The target was a PemK family protein from Halobacteriales: MDDAAGIGRGHVLWAADPFKRAADTERPFVVLNDETHPFSGEQWIATAVSTTPRPHALEITEQNWTHGTLPQRNHAYPWAIVSPRIETIEYVIGSVTNRFVDELVTEVGSYIGLDE

The starting binder was an antibody Fv: VH: EVQLVESGAEVKKPGASVKVSCKASGYTFTFQYIHWVRQAPGQRLEWMGWIKWLNGKAKYSQKFQDRVTITRDTSASTAYMELSSLRSEDTAIYYCARQEFQVYYDGDYRPAHFLGYWGQGTLVTVSS VL: QSALTQPASVSGSPGQSITISCTGTSSDIGAYDYISWFQQHPGKAPKLMLYDVSERPSGVSSRFSGSKSGNTASLTISGLQAEDEADYYCSSFTLPLNVVFGGGTKLTVL

A model of the two together, with the target as the first chain:
Amino acid sequence: MDDAAGIGRGHVLWAADPFKRAADTERPFVVLNDETHPFSGEQWIATAVSTTPRPHALEITEQNWTHGTLPQRNHAYPWAIVSPRIETIEYVIGSVTNRFVDELVTEVGSYIGLDE
Amino acid sequence: EVQLVESGAEVKKPGASVKVSCKASGYTFTFQYIHWVRQAPGQRLEWMGWIKWLNGKAKYSQKFQDRVTITRDTSASTAYMELSSLRSEDTAIYYCARQEFQVYYDGDYRPAHFLGYWGQGTLVTVSS
Amino acid sequence: QSALTQPASVSGSPGQSITISCTGTSSDIGAYDYISWFQQHPGKAPKLMLYDVSERPSGVSSRFSGSKSGNTASLTISGLQAEDEADYYCSSFTLPLNVVFGGGTKLTVL
């Protein structure tokens, strides 16, 4: 029985923001990876989510949610990649469609130097 | 709709143990923390502890930490509370409650934490 | 860890407003806004009436309102009705996640 293996691709996490020093500073992140992650169940690969629209950010629309929601208009930032650890995850807000994650991963790949 | 359904009433003798179950329905991650709260007849609510669904880590109130064990079975969507070395003063209704988490916006993301859904309660009677 | 302090009982007549206090410390009520109020009728599980000091869950009457000042949170019930007769509990979440309940207040509607 894998207690943390339930978090995977498309889940939206409420987790500590590694770029903030203030205690209890959390924000949403969209998980990109599946169970092939070398530390599956302990660590993930995710991108930040924000209400601020930015060039190249992907808006998360109502139709993109398979479960849960966030207030306001939200955007996944393909350039804002983080590696959450299980200790930093407070809550799972919900999940988004595989199609949305596919688009997001394509954008991430373009920023980390994958060939076209 | 989220529902929490607890196991049936129990009658126990002093010194025994009891294990109460709390089955949740709904999306698997909607119950990130399950809390256990008891209420003796005519008495106030007492928080006993919680379990974090994600990793199975539990935290116990100081009063109960030596006698309580909280666990969960993710495949059955069920949490359990076991209280050992029962005494007559452990006669109470035992509730499970789901900690709700919602995000609001007020210039920035704002979390909310509250016990929004409660089981129906399990009466445990300890008598000789 | 101490309980939050509530009056043992309060009473009011139909149509009146009443207020129930919940006093804690600078480490709980004074530090965080994770404050909830629960209504409990005899033989029933507690029902959430307010969270985050003053937020009402869907389906809870606007007659229930909440506030906080310093280390004291307050529940106000306006337009008191017979069905409001119940026990009322406050609670506070602290960080890291701990929960403290008040001792409860019996509301009698005369």

Binder residues are marked HC (heavy chain) or LC (light chain), and each chain is numbered sequentially. All structures and outcomes here came from computational prediction and may not reflect real binding.

The heavy chain covered two adjoining patches. CDR-H3 lay across the target's strand residues Trp14, Pro28, Tyr91 and Ile93, a largely hydrophobic surface, and reached its loops at Thr51 and from Leu70 to Asn74. CDR-H1 and CDR-H2 mainly met the target between Ile86 and Val92.

The first variant changed HC phenylalanine 101 to tyrosine, HC glutamine 102 to glutamate and LC asparagine 98 to threonine. All told, it was predicted to bind more weakly than the starting design, which remained the reference, the best design so far. HC Phe101, in CDR-H3, had rested against the target's Trp14, Tyr91 and Ile93, while the other two residues had no consistent contact. The variant could not be placed reliably. A hydroxyl may have been costly on that hydrophobic surface, but the added charge could also have mattered.

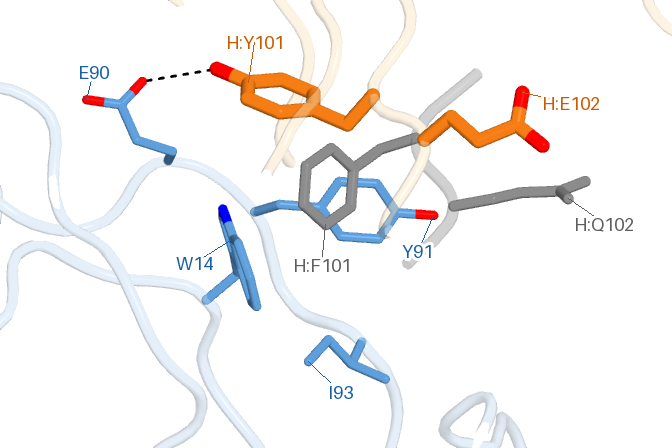
HC phenylalanine 101 to tyrosine and glutamine 102 to glutamate, with old side chains gray, new ones orange, and target Trp14, Glu90, Tyr91 and Ile93 blue. Here and below, any dashes link polar atoms that lie close in one sampled model; some don't hold up in repeat predictions, and the text doesn't count them.

With HC tyrosine 27 changed to asparagine and HC proline 111 to glutamate, the binder was expected to bind less avidly than the reference. HC Tyr27, in CDR-H1, had leaned on target His67, and HC Pro111, in CDR-H3, on target Trp14. No dependable pose emerged. Both changes replaced a ring with a flexible polar group, and losing the proline may also have loosened the loop.

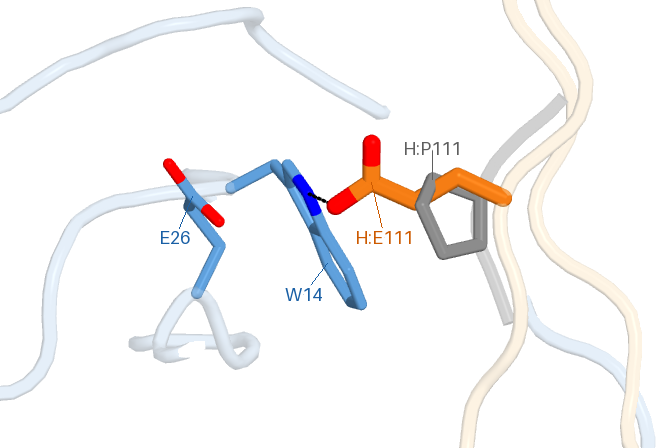
HC proline 111 to glutamate, beside target Trp14 and Glu26.

When LC aspartate 33 was changed to alanine, predicted affinity rose, and this variant became the reference. Neither side chain at this CDR-L1 position kept contact with the target, so the contacts did not explain the gain. Removing a negative charge might have eased long-range repulsion from an acidic target.

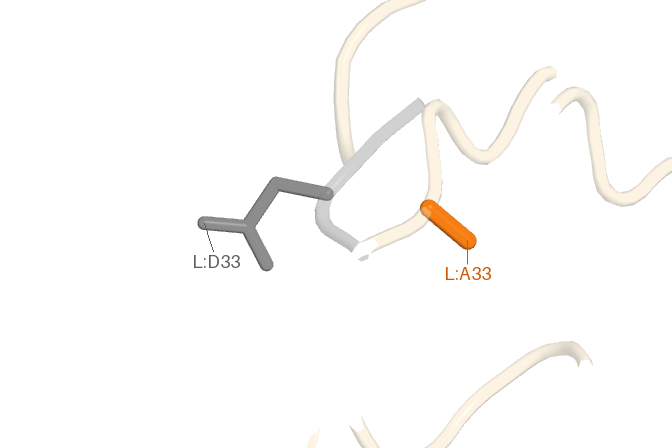
LC aspartate 33 to alanine, with the old binder laid onto the new pose and no target residue near enough to draw.

The next variant changed HC tyrosine 27 to leucine, HC tyrosine 33 to lysine and HC tyrosine 109 to proline. It was computed to bind far more weakly. HC Tyr109, in CDR-H3, had covered the target's Trp14, Pro28 and Thr51 while hydrogen bonding to Asn74 and the Thr51 backbone. In CDR-H1, HC Tyr33 had hydrogen bonded to target Glu90, and HC Tyr27 had met His67. The new complex was too uncertain to read. Proline could supply neither the reach nor the hydroxyl of tyrosine, though its share of the loss was not isolated.

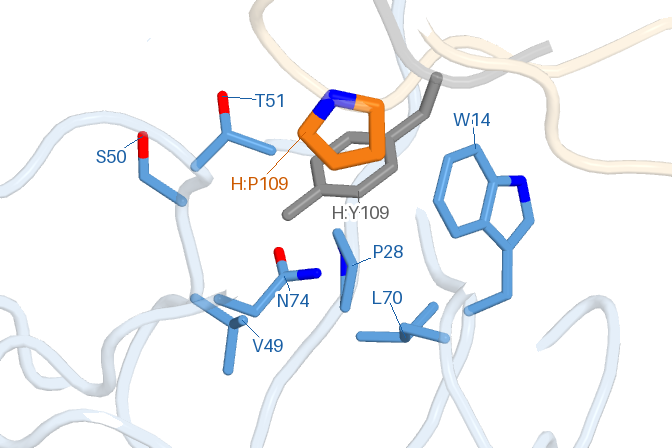
HC tyrosine 109 to proline, among target Trp14, Pro28, Thr51 and Asn74.

Changing HC tyrosine 27 to phenylalanine, HC tyrosine 33 to asparagine and HC tyrosine 109 to isoleucine gave a binder expected to hold the target far less tightly than the reference. HC Phe27 lost target His67, and HC Asn33 only grazed Glu90. HC Ile109 still met target Trp14 and Thr51, but without the hydrogen bonds or the Pro28 contact. The pose shifted, and further losses included the hydrogen bond from HC Tyr105 to target Thr51, suggesting that the disruption spread beyond the changed positions.

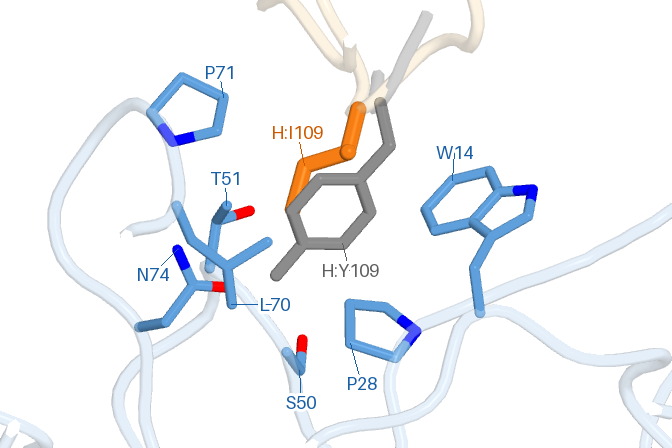
HC tyrosine 109 to isoleucine, near target Trp14, Pro28, Thr51 and Asn74.

With HC leucine 54 changed to alanine and HC tyrosine 109 to leucine, modelled affinity fell. HC Leu54, in CDR-H2, had nestled against the target's Ala4, Ile7 and Ile89, whereas alanine merely brushed Met1. HC Leu109 kept target Trp14, Pro28 and Thr51 and added Pro71, but made no hydrogen bonds. The binder moved, bringing HC Phe31 onto target Ile89 and Tyr91 and breaking the bond from HC Tyr105 to Thr51. The new nonpolar contacts apparently did not repay these losses.

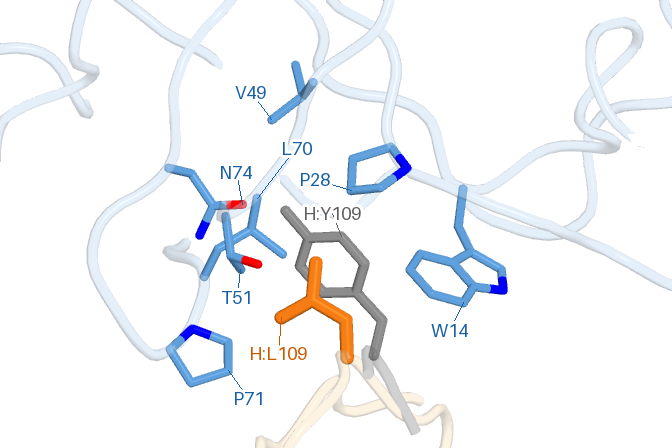
HC tyrosine 109 to leucine, with target Trp14, Pro28, Thr51, Pro71 and Asn74.

Another variant changed HC asparagine 55 to aspartate, HC valine 103 to isoleucine and LC asparagine 98 to threonine. Overall it was predicted to bind more strongly, and all three changes entered the reference. HC Asp55, in CDR-H2, settled against target Ile86, which asparagine had only skimmed in the previous reference. HC Ile103, in CDR-H3, kept target Trp14 and Pro71 and traded Leu70 for Ile93. LC Thr98, in CDR-L3, stayed off the interface. Fuller packing may have outweighed the loss of the bond from HC Tyr109 to the target's Thr51 backbone, but no single change could be credited.

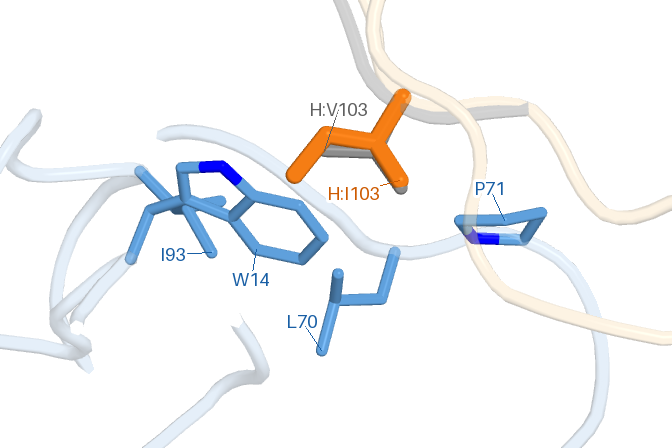
HC valine 103 to isoleucine, among target Trp14, Leu70, Pro71 and Ile93.

The binder with HC tyrosine 105 changed to glutamine, HC tyrosine 109 to glutamate and LC leucine 95 to isoleucine was expected to bind far less avidly than the reference. HC Tyr105 had hydrogen bonded to target Thr51 and lain along Pro71 and Gln72, while HC Tyr109 had bridged Trp14, Pro28, Thr51 and Asn74. LC Leu95 had made no lasting contact. No trustworthy pose was found, plausibly because two aromatic rings were gone and a carboxylate faced a partly nonpolar surface.

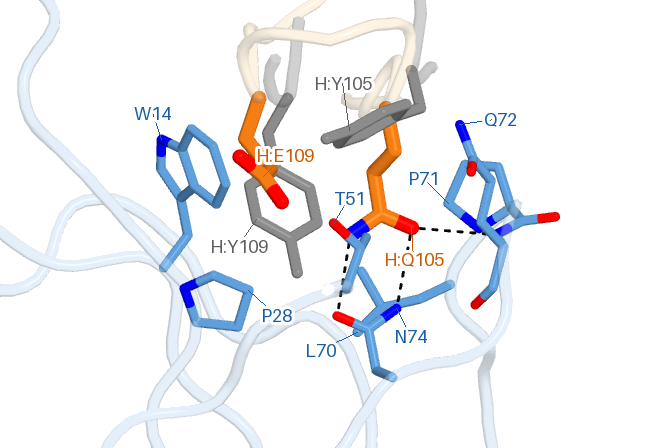
HC tyrosine 105 to glutamine and tyrosine 109 to glutamate, with target Trp14, Thr51, Pro71, Gln72 and Asn74.

When HC tyrosine 33 was changed to phenylalanine and HC phenylalanine 101 to proline, predicted affinity dropped sharply. HC Tyr33 had bonded to target Glu90 and touched Tyr91, and HC Phe101 had spanned Trp14 and Tyr91. The variant's placement was unresolved. One change removed a hydrogen bond donor, while the other removed a large hydrophobic side chain and may have distorted the CDR-H3 backbone.

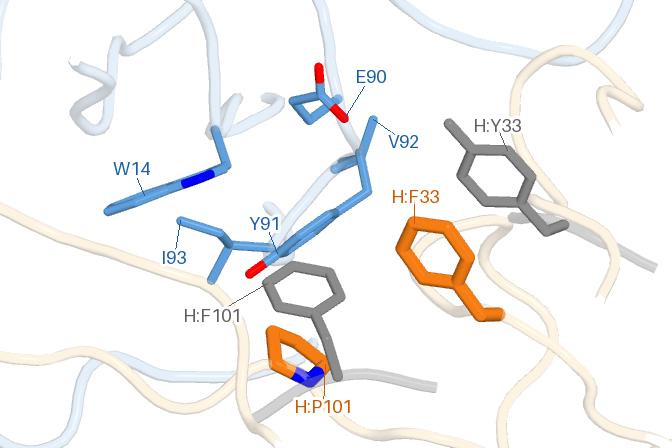
HC tyrosine 33 to phenylalanine and phenylalanine 101 to proline, beside target Trp14, Glu90 and Tyr91.

A variant changing HC lysine 52 to arginine was computed to bind about as well as the reference, which was kept. This CDR-H2 lysine had hydrogen bonded to the backbone of target Ile89, whereas arginine made only glancing contact with Ile86 and Ile89. In the shifted pose, HC Phe31 gained target His67 and HC Tyr33 bonded to the Glu90 backbone. HC Gln32 lost target Tyr91, and HC Leu54 exchanged Ala4 and Ile89 for Gly6. Gains and losses seemed to cancel.

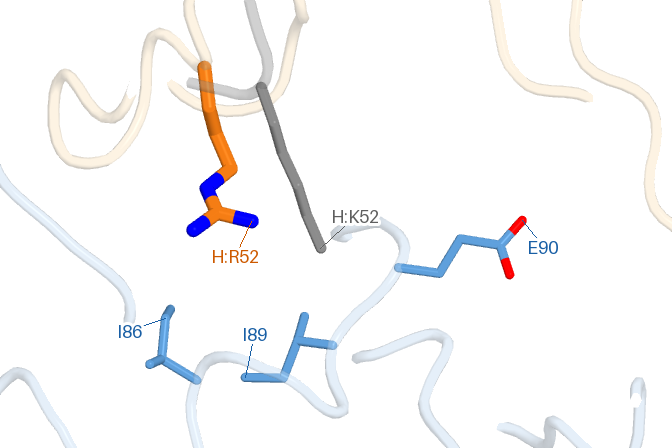
HC lysine 52 to arginine, near target Ile86, Ile89 and Glu90.

With HC tyrosine 33 changed to glutamate and HC phenylalanine 101 to methionine, the binder was expected to bind about as avidly as the reference, and neither change was carried forward. HC Glu33 lost the hydrogen bond and scarcely reached target Glu90 and Tyr91. HC Met101 preserved the contacts with target Trp14 and Tyr91. This suggested that a flexible hydrophobic chain could stand in for the ring, and that the Glu90 bond was dispensable in this pairing.

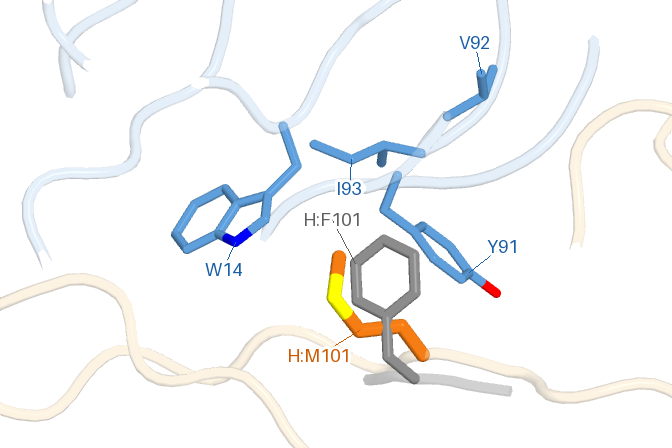
HC phenylalanine 101 to methionine, with target Trp14, Tyr91, Val92 and Ile93.

Changing HC tyrosine 27 to serine and HC phenylalanine 101 to proline lowered modelled affinity greatly. The original rings had met target His67 and the Trp14 and Tyr91 pair, respectively, and their replacements yielded no credible complex. A second large loss with HC Pro101 cast suspicion on it, although it was never tested alone.

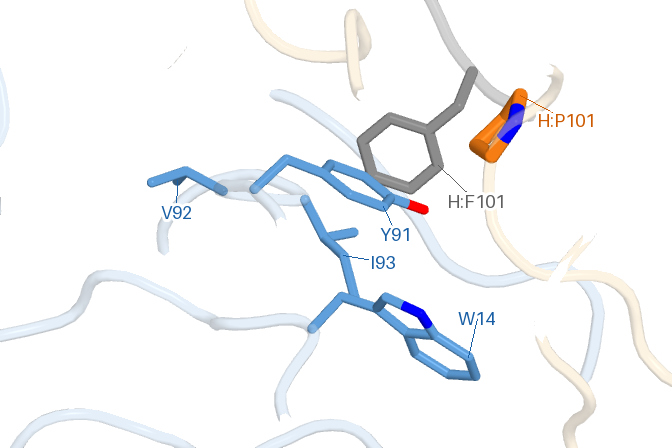
HC phenylalanine 101 to proline, with target Trp14, Tyr91, Val92 and Ile93.

The next variant changed HC tyrosine 33 to valine, HC phenylalanine 101 to arginine and HC tyrosine 104 to asparagine. All told, it was predicted to bind far more weakly. The first two residues had engaged target Glu90, Tyr91 and Trp14, while HC Tyr104, in CDR-H3, had only brushed Pro71. The new contacts could not be assigned. A charge against the target's aromatic pair was a plausible cause, as was losing three rings at once.

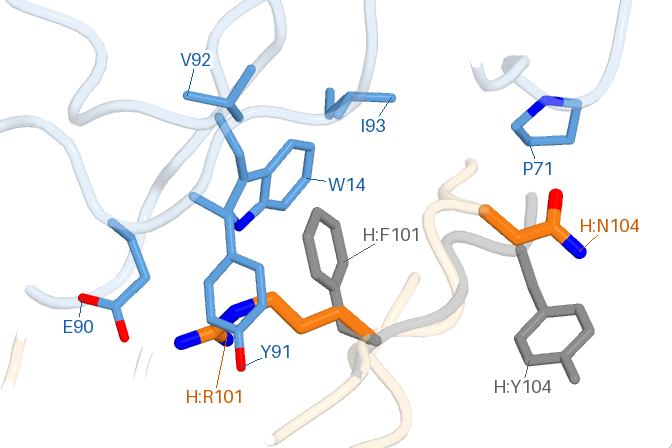
HC phenylalanine 101 to arginine and tyrosine 104 to asparagine, laid onto the earlier design's pose beside target Trp14, Pro71 and Tyr91.

When HC glutamine 99 was changed to leucine and LC leucine 95 to isoleucine, predicted affinity rose, and both changes were kept. HC Gln99, in CDR-H3, had hydrogen bonded to target Tyr91, yet leucine made no regular contact. LC Ile95, in CDR-L3, gained only a faint touch on target Asp24. These contacts did not account for the improvement.

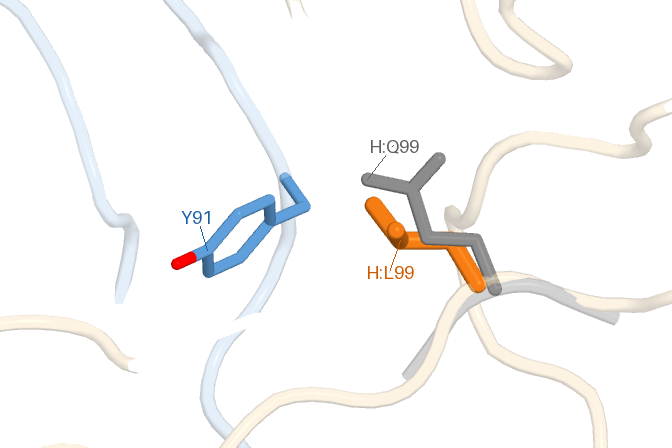
HC glutamine 99 to leucine, beside target Tyr91.

That variant was the best design overall: VH: EVQLVESGAEVKKPGASVKVSCKASGYTFTFQYIHWVRQAPGQRLEWMGWIKWLDGKAKYSQKFQDRVTITRDTSASTAYMELSSLRSEDTAIYYCARLEFQIYYDGDYRPAHFLGYWGQGTLVTVSS VL: QSALTQPASVSGSPGQSITISCTGTSSDIGAYAYISWFQQHPGKAPKLMLYDVSERPSGVSSRFSGSKSGNTASLTISGLQAEDEADYYCSSFTIPLTVVFGGGTKLTVL

It carried HC Asp55, Leu99 and Ile103 with LC Ala33, Ile95 and Thr98. It was predicted to bind far more strongly than the starting design, and its interface was modelled with moderate confidence.

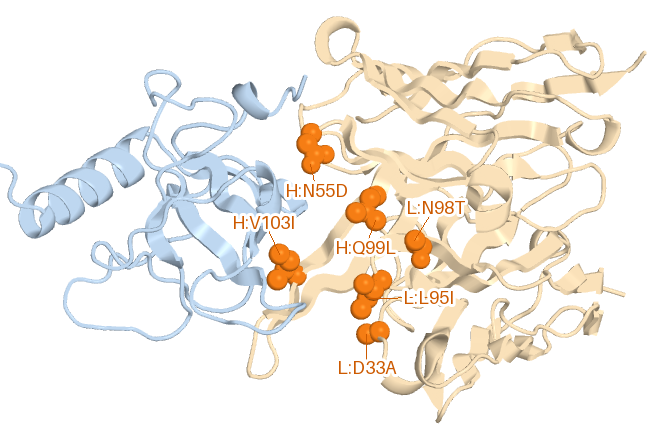
The whole final complex, with the target pale blue, the binder pale orange and side chains that differ from the start as orange spheres.

The predictions favored a hydrophobic CDR-H3 over the target's Trp14, Pro71, Tyr91 and Ile93, supplied by HC Phe101, Ile103 and Pro111, with methionine apparently tolerated at HC position 101. They also favored HC Tyr105 and Tyr109, which combined ring packing with hydrogen bonds to target Thr51 and Asn74. On the neighboring patch, the best design set nonpolar HC Phe31 and Leu54 around target Ile7, and HC Asp55 against Ile86. Its other hydrogen bonds ran from HC Tyr33, Lys52, His113 and framework Thr74 to the target's Glu90, Ile89 backbone, Tyr91 and Asp3, respectively, though the first two appeared replaceable.

The predictions disfavored every variant that replaced HC Tyr109, Tyr105, Pro111, Leu54 or Tyr27, or put proline, arginine or tyrosine at HC position 101. Those changes always came with others, so each warning remained an inference. The only gain traced to a single change came from replacing LC Asp33 with alanine, so positions outside the contact surface also deserved attention.